# A nanobody against a Weeksellaceae DUF6876 protein

An aspartate sits on a helix of the target, a negative charge among aromatic and aliphatic neighbours. The target is a DUF6876 domain-containing protein from Weeksellaceae, possibly just one domain of it, and the binder is a nanobody (VHH).

Target sequence: MRITDGVKAVADEEKCYWFLDAIVSYQFEEKFKNQEFQVWKIQRIEETKFKLSATNGNKKILVTQDIEYSDFFFSEFTIWKEGGVLLLPSEH

Starting nanobody: EVQLVESGGGLVQTGDSLRLSCAASGSGVRITNMAWFRQAPGKQRELVARVILVNGTSYADFAKVRFTISRDTAKQTVYLQMSSLRPEDTAVYYCAVVLPAEYYWGQGTQVTVSS

Co-folded model of the target and the binder:
Amino acid sequence: MRITDGVKAVADEEKCYWFLDAIVSYQFEEKFKNQEFQVWKIQRIEETKFKLSATNGNKKILVTQDIEYSDFFFSEFTIWKEGGVLLLPSEH
Amino acid sequence: EVQLVESGGGLVQTGDSLRLSCAASGSGVRITNMAWFRQAPGKQRELVARVILVNGTSYADFAKVRFTISRDTAKQTVYLQMSSLRPEDTAVYYCAVVLPAEYYWGQGTQVTVSS
Repeated sequence: MRITDGVKAVADEEKCYWFLDAIVSYQFEEKFKNQEFQVWKIQRIEETKFKLSATNGNKKILVTQDIEYSDFFFSEFTIWKEGGVLLLPSEH
Repeated sequence: EVQLVESGGGLVQTGDSLRLSCAASGSGVRITNMAWFRQAPGKQRELVARVILVNGTSYADFAKVRFTISRDTAKQTVYLQMSSLRPEDTAVYYCAVVLPAEYYWGQGTQVTVSS
């Protein structure tokens, strides 16, 4: 699996490699193996608490995970997985 | 140039416990990209447990009750505490560092559970 320069740049600047690590590690689960398009999000729900989620882009929720603490600066960040590539939506 | 050193496997009886350990080093290693997998004879390698965040973990369904992953972030080391072992847990257990481009695997440590 490859990540784009844009994804790498955000991960470096915002120190959010844990989000990439989570996306990659979930790909081993059966329900992800045939999902060629995935929308991954982290969304702030409180000051330092977030929700990580993935969908197939057609309302099918693949996973949700509560994140007890992150110092991520923004309120939301989205990464798409399209085939073997992690990319920003703006790079599509 | 990722290096993984696994230990703790062995032959045990049904109901016993084992603790596996894996120390990792090298470029790109983060505690959040370390995981345990296993491969039984004739089966595909499957996820057992992974670290998700500083304080988060995730388990395969078969491992949720009986296995615990833990970490020592200062040493870049993960542990797998296995309890109430069953013959179906017999497998080679692998430590992994999971990167987008490539997965790095340890040599594996054999766990054999006799009835």

That aspartate is D21, and the starting nanobody meets it through CDR1. Numbering is sequential along each chain, not by an antibody scheme. All structures and binding effects here are computed predictions, not laboratory measurements.

Each mutant is built on and compared with the current lead, initially the starting nanobody. Substitutions are always in the binder, and they carry forward only when a mutant becomes the lead.

## 1. N33S, S58N, Y103F

Problem: Binder N33 (CDR1) rests on target D21, S58 (CDR2) grazes E29, and Y103 (CDR3) lies against F28. For someone ordering this mutant, is it expected to bind better or worse?

Solution: Worse; predicted binding drops. No reliable pose emerges, so the loss cannot be traced to any one substitution.

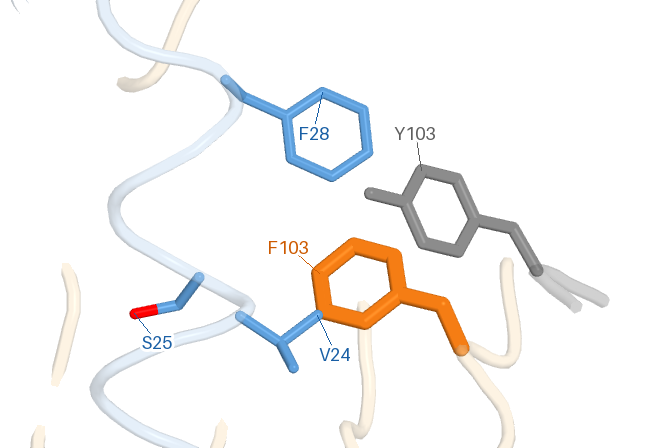
Y103F near target V24, S25 and F28, with the old side chain gray, the new one orange and target residues blue. Each close-up shows one of several predicted models, with close polar atoms joined by dashes; the description keeps to bonds found in a majority of the models.

## 2. R30K

Problem: Binder R30 (CDR1) leans on target Y17 and forms a salt bridge with D21. Is R30K likely to reinforce the interaction?

Solution: No, it is predicted to undermine it, and the binder's placement becomes uncertain. Lysine keeps the charge, which suggests that arginine's reach or flat tip matters in the starting pose.

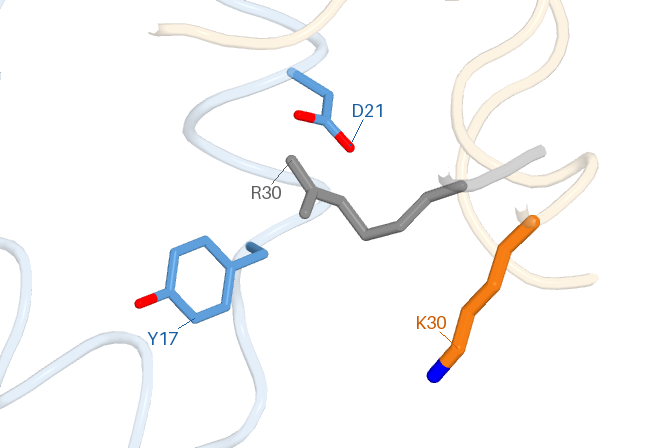
R30K beside target Y17 and D21.

## 3. R30W, I52P, V98L

Problem: Binder R30 engages target Y17 and D21, I52 (CDR2) brushes A22, Y26 and Q65, and V98 (CDR3) sits on V24. What is the verdict on this mutant?

Solution: Detrimental, as modelled, with no dependable pose. Proline may distort CDR2, but its effect is not isolated.

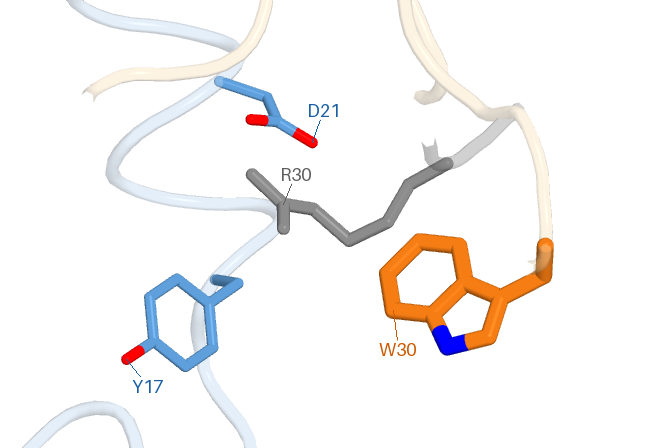
R30W beside target Y17 and D21.

## 4. R30H, L53F, Y103W

Problem: Binder R30 contacts target Y17 and D21, L53 (CDR2) lies on W18 and I67, and Y103 meets F28. Is this mutant predicted to be the better binder?

Solution: No, it is predicted comparable, and the lead stays. The pose shifts: H30 finds no stable partner, and binder T32 leaves target W18 and D21. Meanwhile F53 adds target A22, L52 and Q65, and W103 adds V24 and S25. Broader aromatic packing may offset the lost polar bonds.

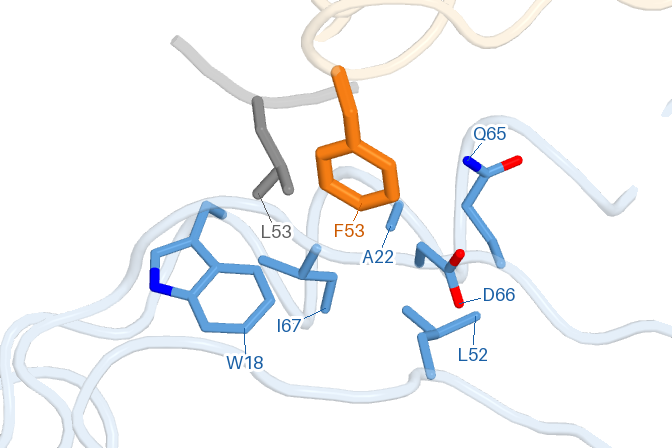
L53F among target W18, A22, L52, Q65 and I67.

## 5. N33K, R50E, L53A

Problem: Binder N33 touches target D21, and L53 touches W18 and I67. R50 (CDR2) lies along S25 and Y26, hydrogen-bonds to S25 and forms a salt bridge with E29. Would these substitutions make a poorer binder?

Solution: Yes, a poorer one is predicted, with no trustworthy placement. Glutamate facing target E29 could be repelled, though the other changes may contribute.

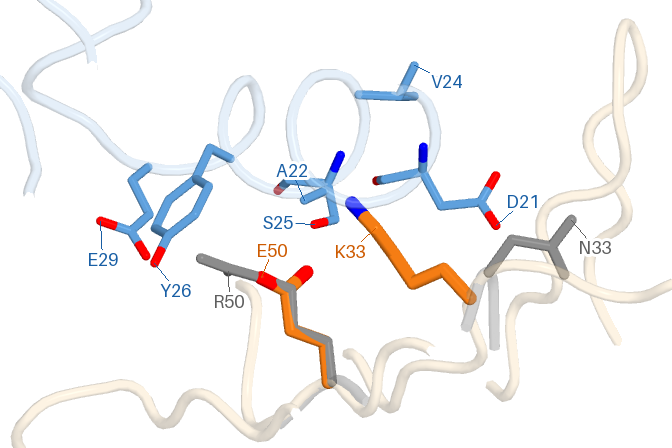
R50E and N33K, laid onto the earlier design's pose, near target D21, S25, Y26 and E29.

## 6. I52R

Problem: Binder I52 only skims target A22, Y26 and Q65. Should anyone ordering I52R expect better or worse binding?

Solution: Worse; modelled binding falls and the pose is unresolved. A long, charged side chain probably suits this largely nonpolar spot badly.

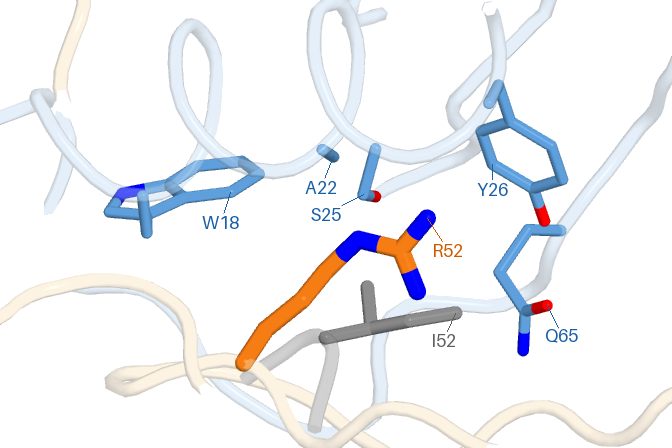
I52R, laid onto the earlier design's pose, near target A22, Y26 and Q65.

## 7. R50A, I52S, V98I

Problem: Binder R50 engages target S25, Y26 and E29, I52 skims A22, Y26 and Q65, and V98 meets V24. Are these substitutions likely to strengthen the interaction?

Solution: No, they are predicted to weaken it, and no convincing complex forms. Alanine cannot supply R50's polar bonds, a plausible but unisolated cause.

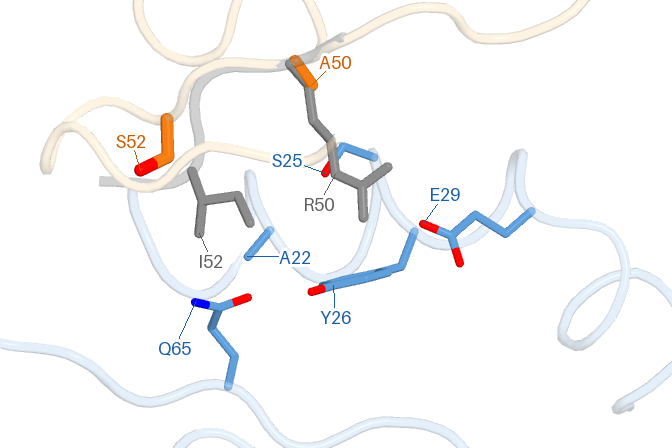
R50A and I52S, laid onto the earlier design's pose, near target A22, S25, Y26 and E29.

## 8. I52F, L53I, Y103D

Problem: Binder I52 lightly touches target A22, Y26 and Q65, L53 rests on W18 and I67, and Y103 on F28. What is the verdict?

Solution: Detrimental in the prediction, which settles on no firm pose. Crowding in CDR2 or a charge beside target F28 could be responsible.

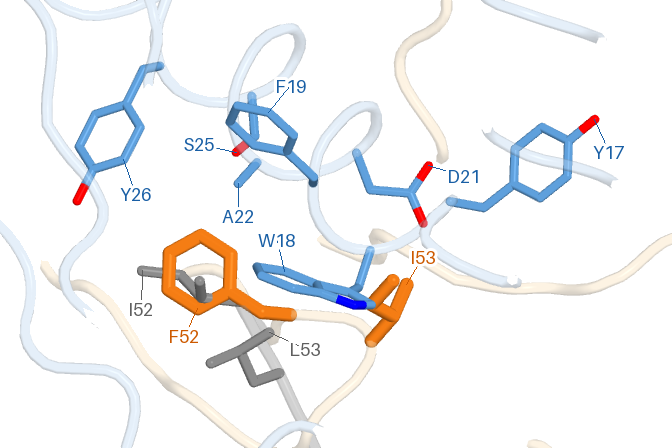
I52F and L53I, laid onto the earlier design's pose, near target W18, A22 and Y26.

## 9. R30M, I52L, L53F

Problem: Binder R30 pairs with target D21 and touches Y17, I52 brushes A22, Y26 and Q65, and L53 meets W18 and I67. Is this mutant predicted to bind better?

Solution: No, it is predicted worse. The docking is too uncertain for contacts to explain why it fares worse than mutant 4, which also carries L53F.

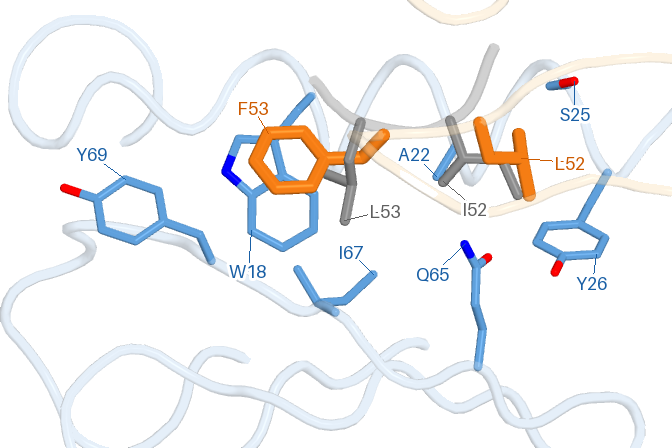
L53F and I52L near target W18, A22, Q65 and I67.

## 10. T32S, N33K, N55S

Problem: Binder T32 (CDR1) touches target W18 and hydrogen-bonds to D21, N33 rests on D21, and N55 (CDR2) grazes E68. Would this mutant be a poorer binder?

Solution: Yes, it is computed to be poorer, without a credible pose. A lysine near target D21 looks attractive, but it does not rescue this combination.

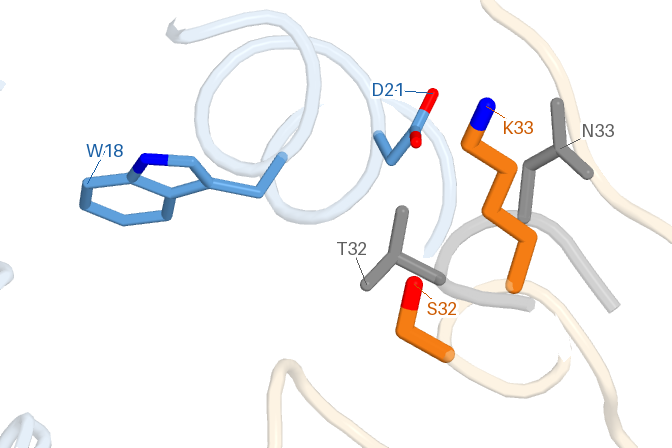
T32S and N33K beside target W18 and D21.

## 11. T32N, N33V, A101L

Problem: Binder T32 contacts target W18 and D21, N33 contacts D21, and A101 (CDR3) makes a backbone-to-backbone hydrogen bond with M1. If ordered, is this mutant expected to bind better or worse?

Solution: Far better; predicted binding improves greatly, and it becomes the current lead. N32 and V33 preserve their predecessors' contacts. L101 packs against target I3, L20 and V24, and its backbone hydrogen-bonds to D21.

The pose shifts, bringing binder L47 onto target E29 and I52 onto A22 and I67. Binder R30 releases Y17 and D21, and the bonds to M1 go. Burying leucine in a hydrophobic patch is a plausible reason for the gain, but the substitutions share the credit.

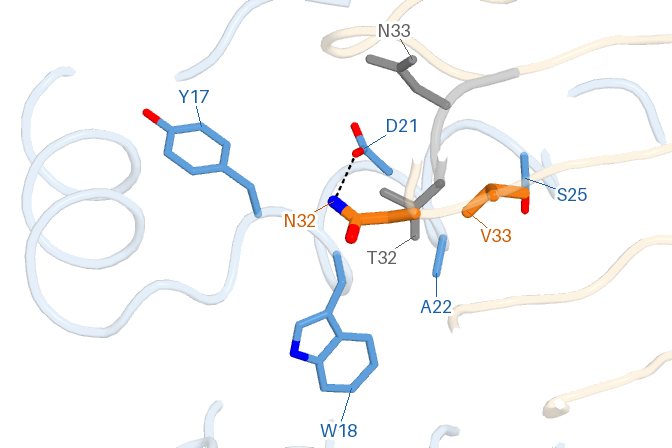
T32N and N33V near target W18, D21 and S25.

## 12. G56S

Problem: Binder G56 (CDR2) hydrogen-bonds through its backbone to target Q65. Is G56S likely to reinforce the interaction?

Solution: Yes, a large gain is predicted, and this becomes the current lead. S56 rests on target I67 and hydrogen-bonds to the E68 backbone. Binder V33 also reaches S25, and I52 reaches Q65. The small polar side chain probably fastens CDR2 to the end of the target strand.

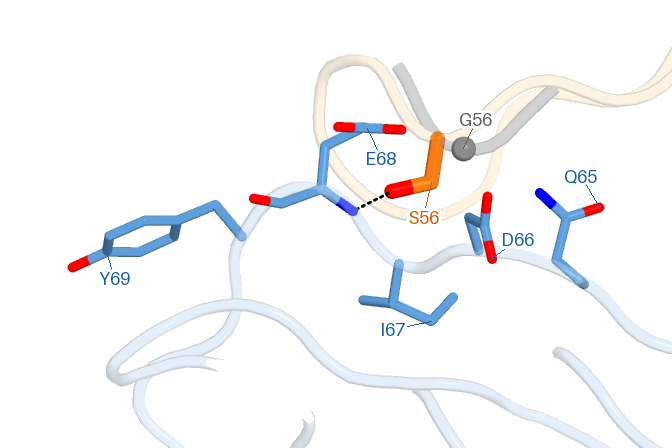
G56S alongside target Q65, I67 and E68.

## 13. N32Y

Problem: Binder N32 touches target W18 and D21, hydrogen-bonding to the latter. What is the verdict on N32Y?

Solution: Neutral, as modelled, so N32 stays. Y32 lies against target Y17 and W18 but gives up D21. Aromatic packing seems to repay the lost hydrogen bond.

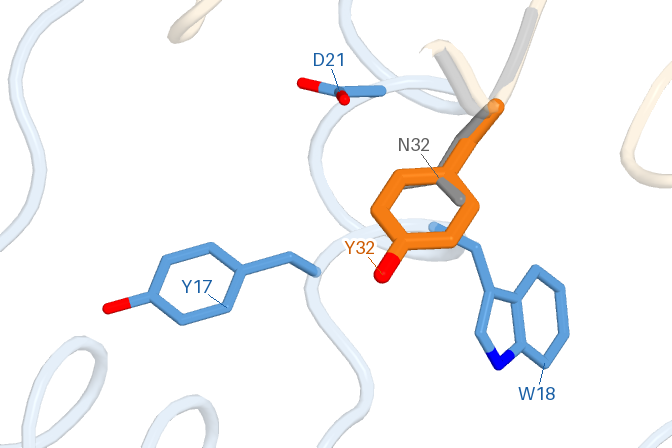
N32Y near target Y17, W18 and D21.

## 14. R50Y

Problem: Binder R50 lies on target S25 and Y26, hydrogen-bonds to the side chain and backbone of S25, and forms a salt bridge with E29. Is R50Y predicted to be the better binder?

Solution: No, it is predicted far worse. Y50 keeps the packing and hydrogen-bonds to E29, but loses the salt bridge and the bonds to S25. Binder V33, I52 and V98 also shed contacts, while R30 and P100 regain their starting partners. Arginine's charge and hydrogen-bond donors appear to anchor the pose.

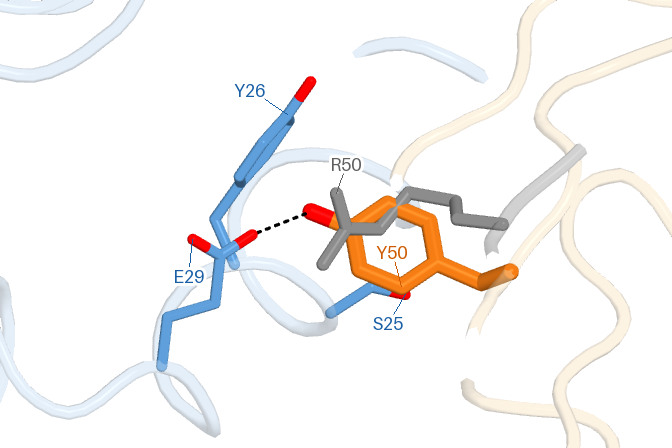
R50Y beside target S25, Y26 and E29.

## 15. L53F

Problem: In the current lead, binder L53 rests on target W18. Would L53F make a poorer binder?

Solution: Yes, a poorer one is predicted. F53 adds target I67, but binder N32 loses its packing on D21 and I52 leaves A22. In this pose, the ring may nudge its neighbours out of place.

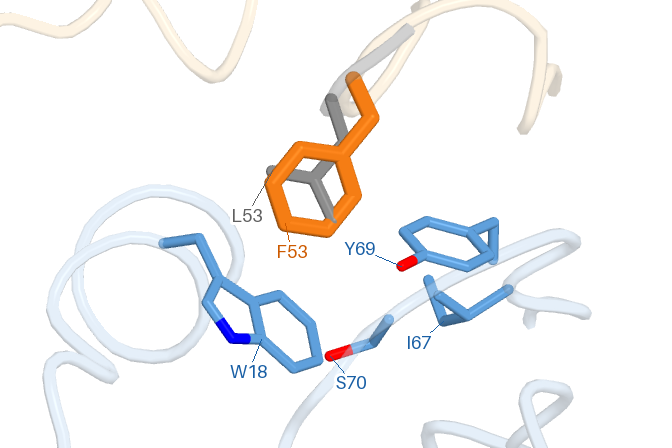
L53F near target W18 and I67.

## 16. V98L

Problem: Binder V98 now sits against target D21, V24 and S25. Would an order of V98L be expected to bind better or worse?

Solution: Neither; predicted binding is about the same, and V98 stays. L98 touches the same residues, while binder V33 slips off S25. The extra carbon apparently finds little new to bury.

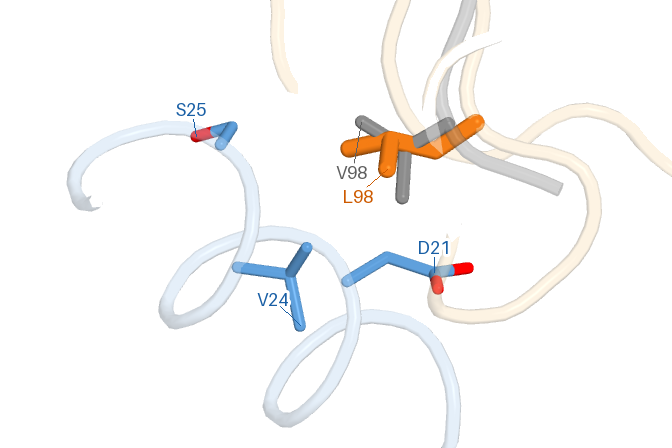
V98L against target D21, V24 and S25.

## 17. L53N, S56E, T57D

Problem: Binder L53 meets target W18, S56 meets I67 and the E68 backbone, and the backbone of T57 (CDR2) hydrogen-bonds to Q65. Is this mutant likely to strengthen the interaction?

Solution: No, it is predicted to weaken it. N53 stays on W18, and E56 keeps serine's contacts while adding packing on E68, but D57 only grazes Q65. Binder I52 leaves Q65 and I67, V33 leaves S25, and R30 returns to Y17 and D21. New acids near target D66 and E68 may be unwelcome, as may a polar group on W18.

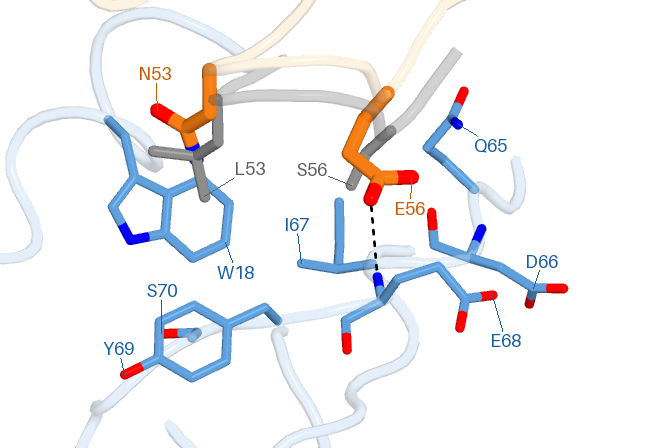
S56E and L53N near target W18, D66, I67 and E68.

## 18. L99A, P100R, Y103R

Problem: In CDR3, binder L99 has no stable partner and P100 skims target D21. Y103 lies on S25 and F28 and hydrogen-bonds to the S25 backbone. What is the verdict?

Solution: Beneficial in the prediction, making this the current lead. R100 forms a salt bridge with target D12, leans on Y17 and hydrogen-bonds through its backbone to D21, which proline cannot do. R103 stays on F28 and bonds to the V24 backbone. A99 just brushes D21, and binder L101 loses V24. Positive charge plausibly suits this acidic surface, though no substitution is isolated.

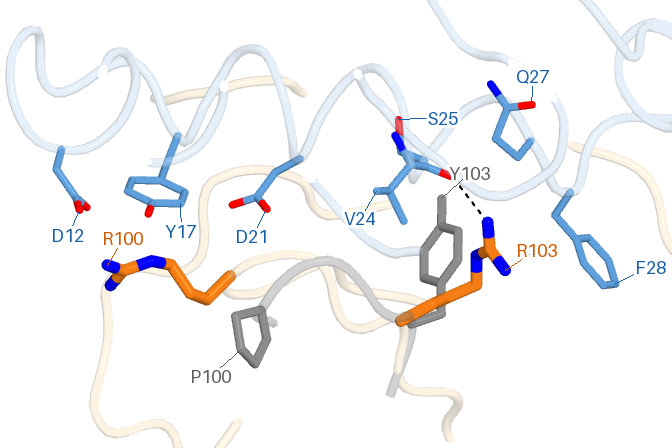
Y103R and P100R near target D12, Y17, D21, V24 and F28.

## What this target wants

The best design overall is mutant 18, carrying T32N, N33V, G56S, L99A, P100R, A101L and Y103R. It is predicted to bind far better than the start, with a confidently modelled interface.

Final nanobody: EVQLVESGGGLVQTGDSLRLSCAASGSGVRINVMAWFRQAPGKQRELVARVILVNSTSYADFAKVRFTISRDTAKQTVYLQMSSLRPEDTAVYYCAVVARLERYWGQGTQVTVSS

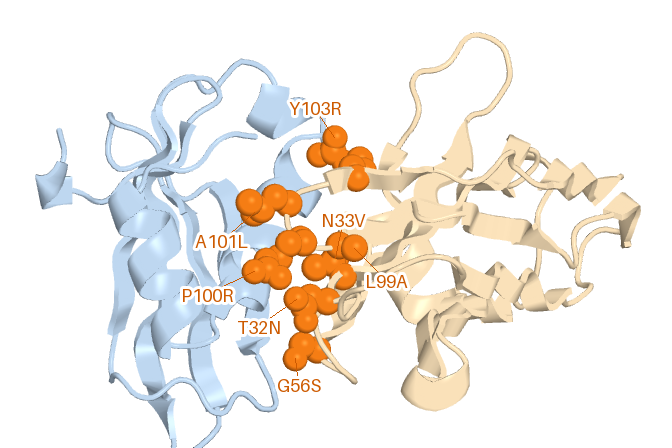
The final complex, with the target pale blue, the binder pale orange and side chains that differ from the start as orange spheres.

The predictions favor surrounding target D21 with hydrogen-bond donors, here binder N32 and the backbones of R100 and L101. The clearest individual preferences are arginine at binder position 50, facing target S25 and E29, and serine at 56, reaching the E68 backbone.

They also favor moderate aliphatic side chains: binder V33 and V98 on the helix, I52 by target A22 and I67, L53 on W18, and L101 on I3 and L20. Binder R100 reaches target D12, and R103 joins framework F37, R45 and W105 around F28, although positions 33, 100, 101 and 103 improve only in combination.

Tyrosine at binder position 32 and leucine at 98 are tolerated without predicted gain. The predictions argue against replacing R50, putting arginine at 52, enlarging L53 to phenylalanine and, less certainly, adding acids to CDR2.